Target (an AsnC family transcriptional regulator from Pseudomonadota, possibly a single domain): MTFIVMVELERERIDQLDAFRRIVRKEVQVQQCYYVTGEADFTLICTARNMADFEALTQRLFFENANVRRFRTSVVMDRAKVGLSVSTEEE

Starting nanobody: QVQLQESGGGLVQAGGSLRLSCAASGSTDWINFMGWYRQAPGKQREFVAISNDDIPFYAGSVKGRFTISRDNAKNTVYLQMNSLEPEDTAVYYCNVWGGAKKYWGQGTQVTVSA

A model of the two together, with the target as the first chain:
Amino acid sequence: MTFIVMVELERERIDQLDAFRRIVRKEVQVQQCYYVTGEADFTLICTARNMADFEALTQRLFFENANVRRFRTSVVMDRAKVGLSVSTEEE
Amino acid sequence: QVQLQESGGGLVQAGGSLRLSCAASGSTDWINFMGWYRQAPGKQREFVAISNDDIPFYAGSVKGRFTISRDNAKNTVYLQMNSLEPEDTAVYYCNVWGGAKKYWGQGTQVTVSA
């Protein structure tokens, strides 16, 4: 299963952003992490075997990081297109 | 803070039906998931069903027999349990989570007699 998670931090100093990035890099079930504009600070792409496995993942990320103010999850119903390439052609 | 009020448990014969409800009150804007877990005597608590913005997910053992639904205006989740079997006997716990917190109800007993 694939999950999109928007994460808001309590404190957003550079060292605290880097601390969050380090936690996420250690977690194999977090496939992608983006520092974003808007209401959330980070958007994560996570994978889990099932809902119970995803719940356990969020417990590790939350209980080990007191700087997470809130998060909101969307469950991916279909991976219609996945890619990150950007064209660099002139003209 | 969030308070949960569960209702609808009881004793039923095999093949019967029950409907559980759980109403959340207080500061509820953080709730992303509402659902149900159960724990039989001597067993670990197990996932039953959960709702994310009215999209349901079920444990394999209850799929096709149980239906979860949610009334977002009342912050209430329901579990319609049909074709009950003795193996469904457990304490059923309402669970809400999202943001940095999880909340559990007190539990309601469901007993299915042969």
């Amino acid at each position: 299963m694939t999950f999109i998670v928007m994460v808001e931090l309590e404190r957003e100093r550079i060292d605290q952003l880097d601390a969050f990035r380090r936690i996420v890099r250690k977690e194999v079930q977090v496939q992608q992490c983006y520092y974003v504009t808007g209401e959330a600070d980070f958007t994560l792409i996570c994978t889990a075997r099932n809902m119970a496995d995803f719940e356990a993942l969020t417990q590790r990320l939350f209980f080990e990081n007191a700087n997470v103010r809130r998060f909101r999850t969307s469950v991916v119903m279909d991976r219609a297109k996945v890619g990150l390439s950007v064209s660099t052609e002139e003209e | 803070q969030v308070q949960l009020q569960e209702s609808g448990g009881g004793l039923v014969q095999a093949g019967g039906s029950l409907r559980l409800s759980c109403a959340a009150s207080g500061s509820t804007d953080w709730i992303n998931f509402m659902g149900w877990y159960r724990q039989a005597p001597g067993k670990q608590r197990e996932f039953v069903a959960i709702s994310n913005d009215d999209i349901p997910f079920y444990a394999g053992s209850v799929k096709g027999r149980f239906t979860i639904s949610r009334d977002n205006a009342k912050n209430t989740v329901y579990l319609q349990m049909n074709s009950l079997e003795p193996e469904d006997t457990a304490v059923y716990y309402c669970n809400v989570w999202g943001g940095a917190k999880k909340y559990w109800g007190q539990g309601t007993q469901v007993t299915v007699s042969a």

The site combined a target helix carrying M51, F54 and E55 with a strand running through F71, R72, T73 and V75. The nanobody's CDR2 lay over target M51, V75 and M77, CDR1 and CDR3 hydrogen-bonded to the strand's backbone, and framework residues Y37 and F47 met the helix. Numbering is sequential along each chain, with no antibody scheme applied. All structures and outcomes here are computational predictions, not experimental measurements. Each design was built on the best one so far, the working design, and compared with it.

The first design was N32E/F57A/A100I. Binder N32 had lain against target R72 and hydrogen-bonded to the T73 backbone, F57 had covered target M1, M51 and V75, and A100 had grazed target V68 through F71. The combination was predicted to weaken binding. No reliable pose emerged, so the cause is uncertain, though stripping the ring from F57 plausibly left a hydrophobic patch uncovered.

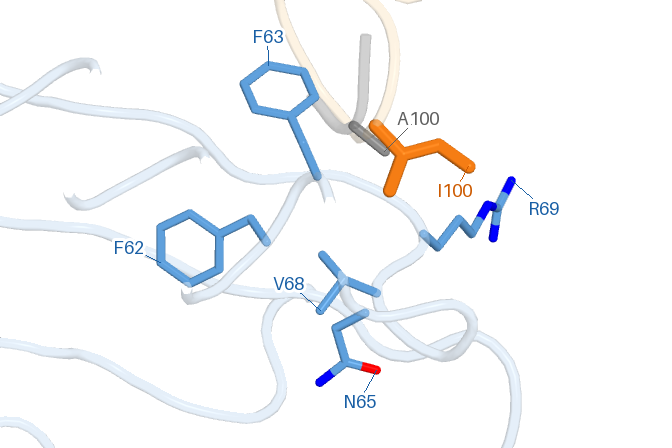
A100I near target F63, V68 and R69, with the old side chain in gray, the new one in orange and target residues in blue. Dashes in these pictures mark polar contacts in a single prediction; only those that persist from model to model count as bonds in the text.

W30I/N52L changed a CDR1 tryptophan with no stable target contact and a CDR2 asparagine that had touched target V75 and hydrogen-bonded to the T73 backbone. The result was a large predicted gain, and this became the working design. L52 rested on target T73 and V75, while I30 only brushed R72. Binder D29 gained a salt bridge to target R70, and W97 reached target T58 and F63, although F33 drew away from the strand. Leucine probably suited this largely nonpolar spot better than an amide, but neither mutation was tested alone.

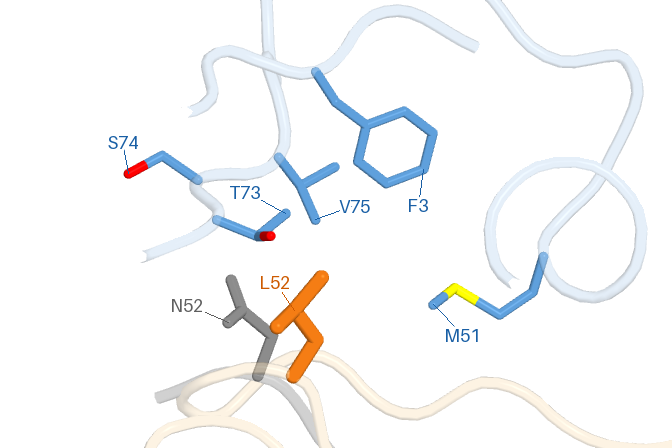
N52L among target F3, M51, T73 and V75.

In CDR3, A100Y/K101R enlarged an alanine that sat against target V68 and a lysine that skimmed target F63. Predicted binding weakened sharply. The complex could not be modelled with confidence; one possibility is that tyrosine needed more room than the loop had.

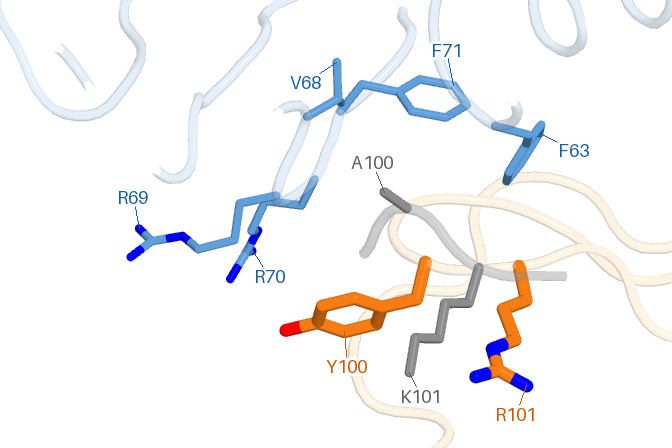
A100Y/K101R beside target F63, V68, R69 and R70.

I55R/K101P replaced the CDR2 isoleucine lying on target M77, along with that same lysine. A large predicted loss followed, with no dependable pose. Arginine would put a charge against a nonpolar methionine, and proline would restrict the CDR3 backbone, so either could have been responsible.

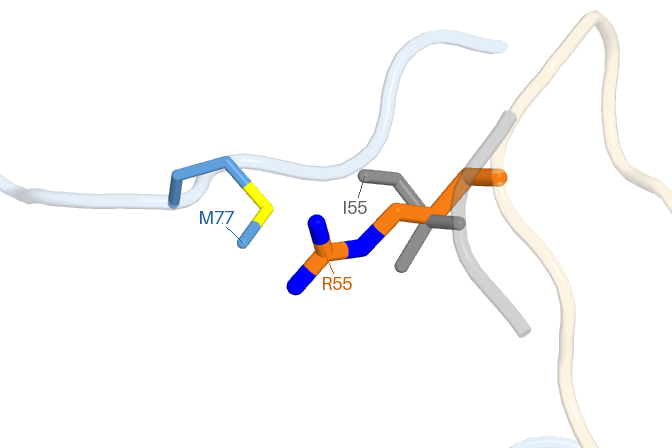
I55R next to target M77.

Next came D53E/G99N. Binder D53 had formed a salt bridge with target R72, and G99 a backbone-to-backbone hydrogen bond with target F71. The pair was predicted to weaken binding. Both interactions survived, and N99 added contact with target R70, but the bridge between R70 and binder D29 disappeared. The new side chain may have disturbed that arginine.

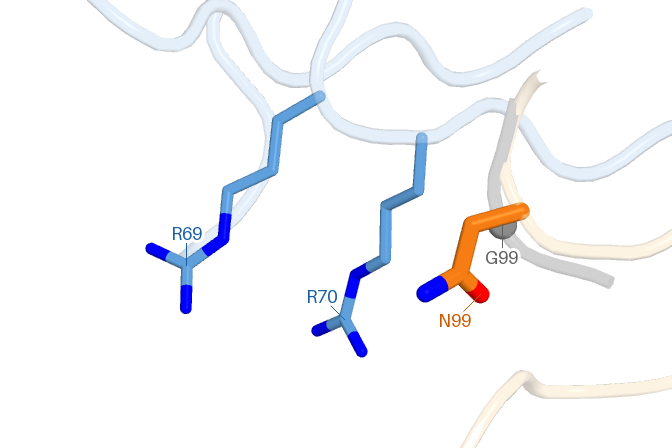
G99N alongside target R69 and R70.

L52I/K102Y altered the leucine on target T73 and V75 and a CDR3 lysine that hydrogen-bonded to target Q59 and leaned on F63. This came out as a large predicted loss, and no convincing complex was found. Isoleucine branches closer to the backbone than leucine, and tyrosine swaps a flexible charged chain for a ring, so either might have fitted poorly.

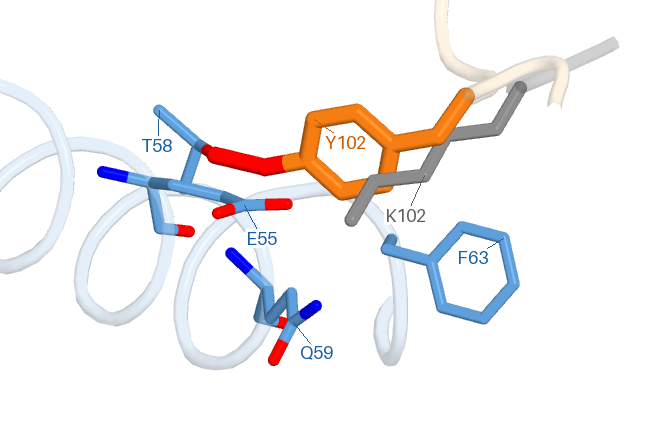
K102Y facing target E55, T58, Q59 and F63.

D29T/F33H/L52M changed the aspartate paired with target R70, a phenylalanine lightly touching target M51 and E55, and the leucine on target T73 and V75. Binding was predicted to be much weaker. M52 spread onto target M51 and F54, but T29 made no lasting contact and H33 hardly met target T73. Binder N32 and G99 also lost their hydrogen bonds to the strand's backbone, which probably outweighed the added packing.

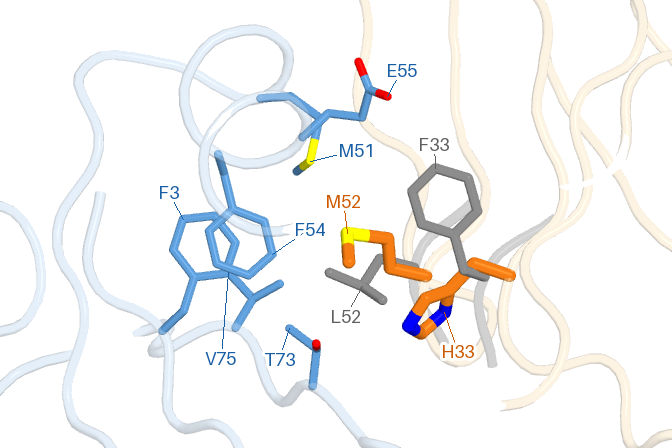
L52M/F33H near target M51, F54, T73 and V75.

D29E/F33I/F57L revisited the R70 partner and F33, together with the ring covering target M1, M51 and V75. The prediction was a loss. E29 kept the salt bridge and I33 remained peripheral, while L57 retained only a faint contact with target M1. As with alanine earlier, a smaller residue at 57 may have left the patch poorly covered.

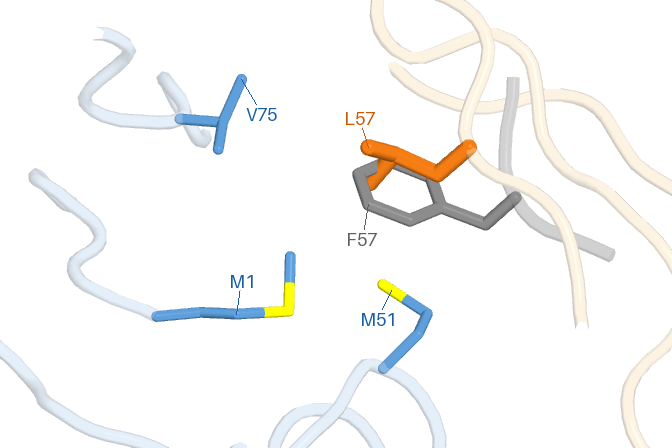
F57L by target M1, M51 and V75.

W97T/K101W removed the CDR3 tryptophan spanning target E55, T58, F63 and F71, and placed one where lysine had skimmed F63. It was predicted to weaken binding greatly. T97 held only target F63, and W101 scarcely touched it. The likeliest explanation is that threonine could not bridge helix and strand as the broad indole ring had.

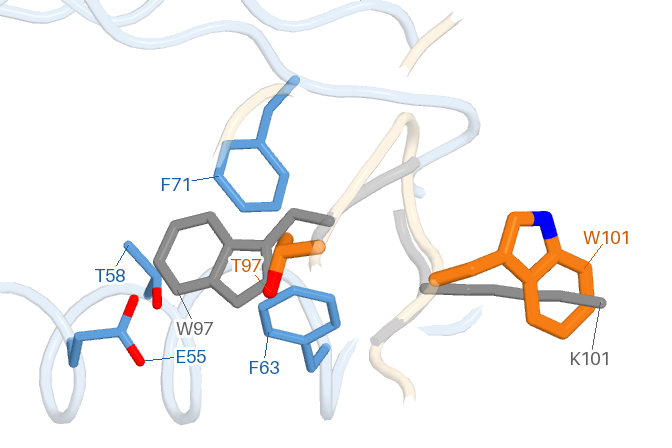
W97T/K101W with target E55, T58, F63 and F71.

I50V/I55V trimmed a methyl group from each of the CDR2 isoleucines, which lay on target M51 and M77 respectively. This was predicted to strengthen binding and was carried forward as the working design. Both valines kept those partners, V55 added target V75, and binder L52 now reached target M51 and F54. Slightly smaller side chains may have let CDR2 settle closer, even though binder D53 lost its salt bridge to target R72.

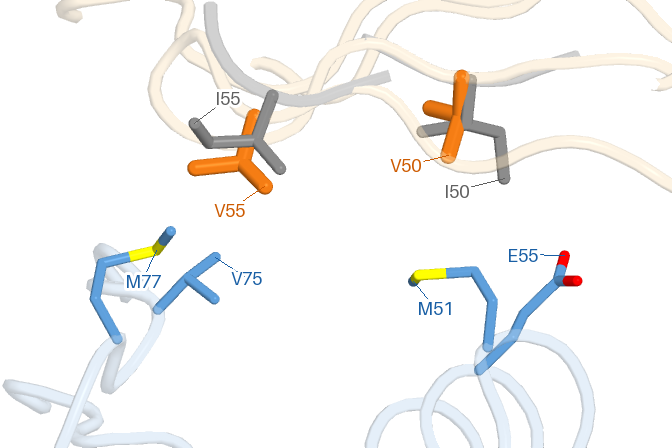
I50V/I55V against target M51, V75 and M77.

In D29N/N32W/D54G, the old D29 had paired with target R70, N32 had hydrogen-bonded to the target T73 backbone, and D54 had had no consistent partner. The outcome was a large predicted loss. W32 lay along target F71, R72 and T73 and hydrogen-bonded to the F71 backbone, but neither N29 nor G54 engaged the target, and binder I30 left target R72. Losing the R70 salt bridge may have cost more than the tryptophan supplied.

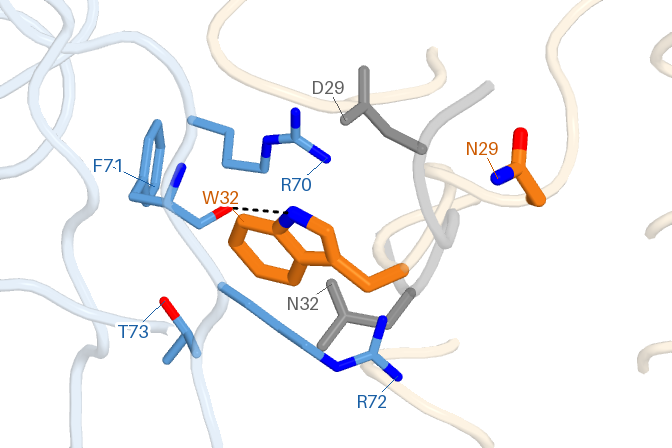
D29N/N32W along target R70, F71, R72 and T73.

D29N/N32W gave up the same R70 salt bridge and T73 hydrogen bond while leaving binder D54 in place. Predicted binding again fell below the working design, though by less. W32 made the same contacts, and N29 still had no partner. The comparison suggests that D54G had been harmful in itself, perhaps by loosening CDR2, since direct contacts did not explain it.

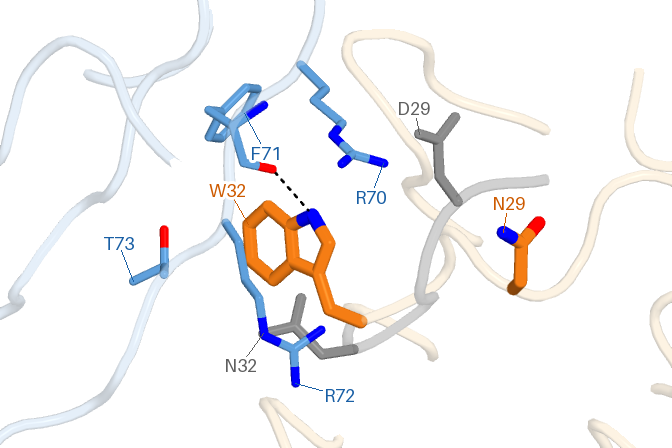
D29N/N32W with target R70 through T73.

D29N/N32W/G98A combined those two mutations with a change at a CDR3 glycine that had no regular contact with the target. This brought a predicted gain and became the working design. W32 lay on the strand as before, N29 now hydrogen-bonded to target R70, and binder W97 added target F54. A98 itself made no stable contact, yet it was the only difference from the previous design. Alanine allows fewer backbone conformations than glycine, so it may have steadied CDR3 in a favorable shape.

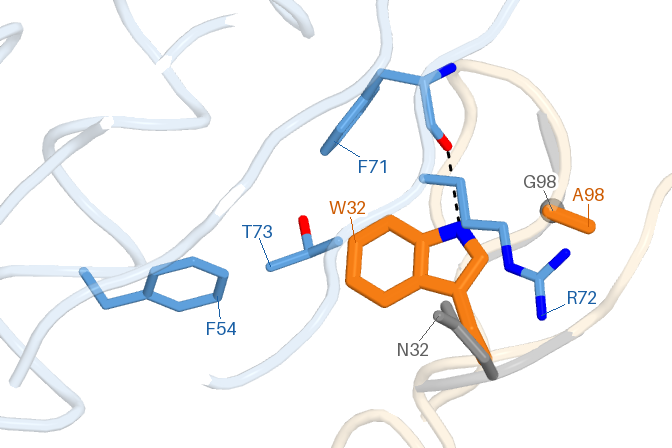
N32W/G98A near target F54, F71, R72 and T73.

F33V/L52F shrank a residue grazing target M51 and F54 and enlarged the leucine nestled among target M51, F54, T73 and V75. Binding was predicted to weaken markedly, and the pose was too uncertain to interpret. A rigid ring may not have fitted the leucine's space, or F33 may have been supporting its neighbors.

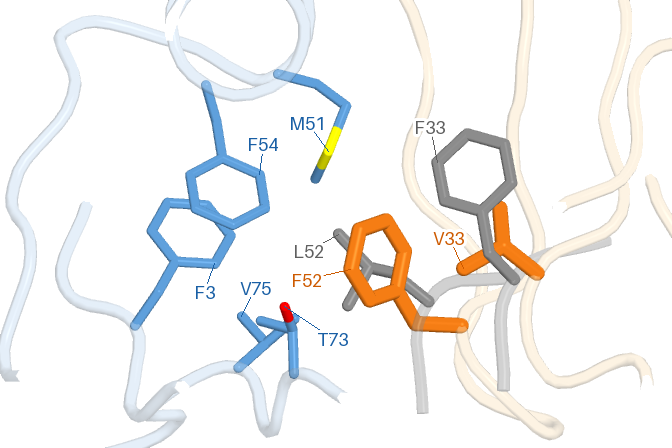
F33V/L52F amid target M51, F54, T73 and V75.

D53I/V55S reversed the polarity of two CDR2 residues, the aspartate against target S74 and the valine on target V75 and M77. A large predicted loss resulted. With no trustworthy pose, I can only infer that serine covered the nonpolar pair poorly or that isoleucine was ill suited to a polar neighbor.

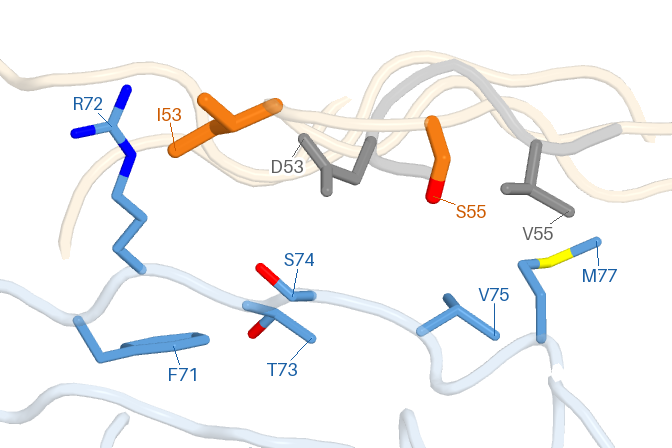
D53I/V55S beside target R72, S74, V75 and M77.

I30Y/K102V replaced the isoleucine by then resting on target R72 and the lysine contacting target Q59 and F63. Predicted binding was far weaker, and the nanobody could not be placed reliably. Valine cannot make the lysine's side-chain hydrogen bond, though the bulkier Y30 may also have mattered.

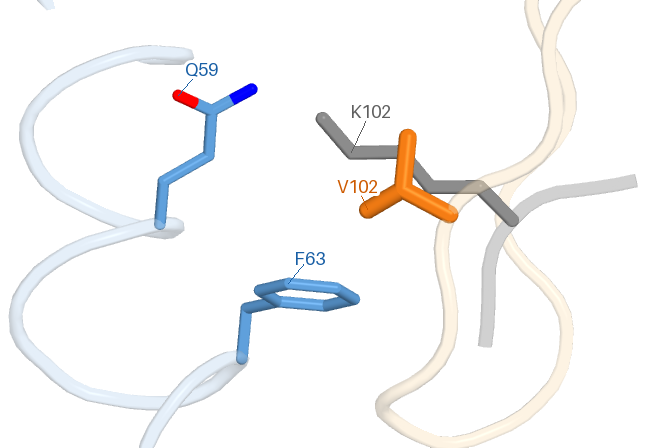
K102V near target Q59 and F63.

N29E/W32Q changed the asparagine hydrogen-bonded to target R70 and the tryptophan lying along target F71 to T73. This was a predicted loss. E29 restored a salt bridge to R70, and Q32 bonded to the T73 backbone much as the original asparagine had. However, position 32 no longer touched target F71, and binder Y37 lost its hydrogen bond to target E55. The recovered charge pair apparently did not make up for these changes.

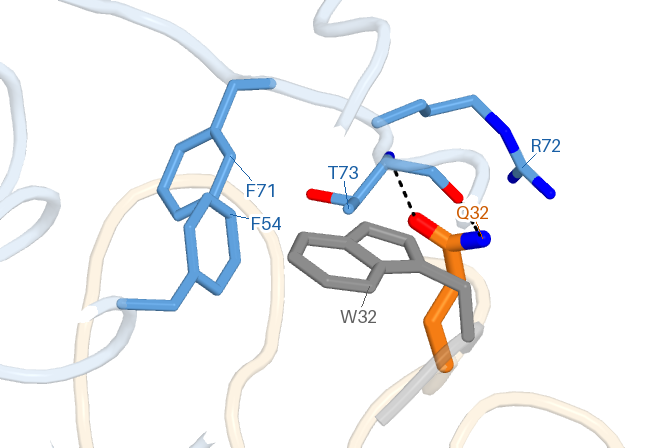
W32Q beside target F54, F71, R72 and T73.

F33Y/K101L altered two residues at the fringe of the interface, one grazing target M51 and F54 and the other target F63. Binding was predicted to weaken substantially, with no credible pose. Such light contacts do not account for the size of the loss.

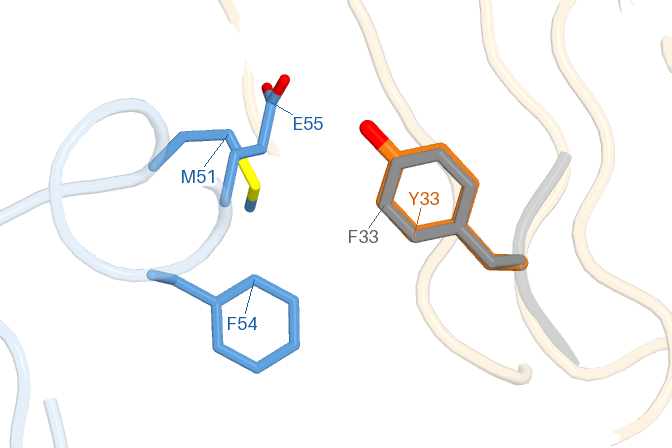
F33Y, laid onto the earlier design's pose, with target M51, F54 and E55.

V55W/K102R enlarged the valine on target V75 and M77 and the lysine at target Q59 and F63. It gave a large predicted loss and no well-defined complex. Arginine kept the charge but changed the shape, and tryptophan may have been too bulky where valine had fitted.

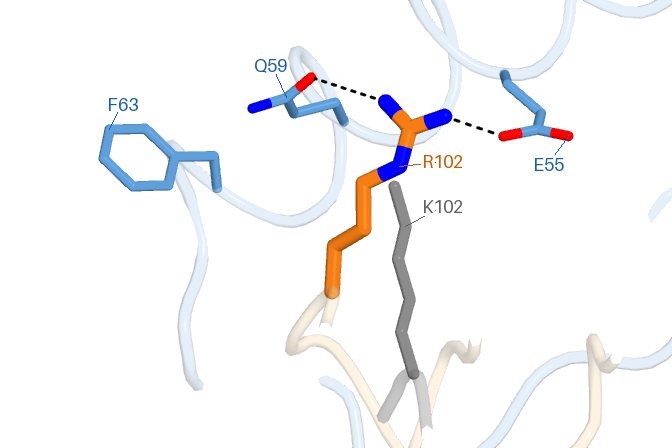
K102R facing target E55, Q59 and F63.

The best design overall was therefore the one carrying D29N/W30I/N32W/I50V/N52L/I55V/G98A. It had a confidently modelled interface and a large predicted gain in binding over the start.

Final nanobody: QVQLQESGGGLVQAGGSLRLSCAASGSTNIIWFMGWYRQAPGKQREFVAVSLDDVPFYAGSVKGRFTISRDNAKNTVYLQMNSLEPEDTAVYYCNVWAGAKKYWGQGTQVTVSA

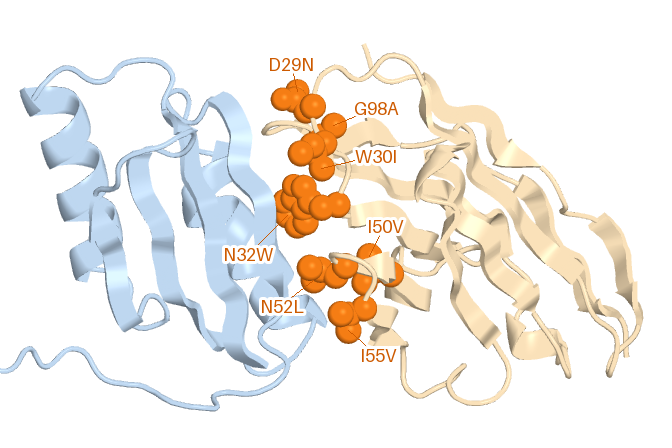
The final complex, with the target in pale blue, the binder in pale orange and side chains that differ from the start as orange spheres.

For this target, the predictions favor close hydrophobic coverage of M51, F54, V75 and M77. On the binder, that meant valines at 50 and 55 and leucine at 52, flanked by the rings of F47 and F57. They also favor tryptophan at 97, spanning the target's helix and F71, and tryptophan at 32, lying along the strand, provided it came with the alanine at 98 that may steady CDR3. The polar anchors to preserve are the hydrogen bonds from binder W32 and G99 to the target F71 backbone, from Y37 to target E55, from K102 to target Q59 and from N29 to target R70. A salt bridge to R70 was not required.

The predictions argue against shrinking binder W97 or F57, putting a polar or bulky residue at 55, enlarging G99 or A100, and introducing glycine at 54. Every design that replaced L52, F33, K101 or K102 also lost ground, even though F33 and K101 made little contact by the end. Most of these mutations came in combinations, so the warnings about individual positions remain inferences.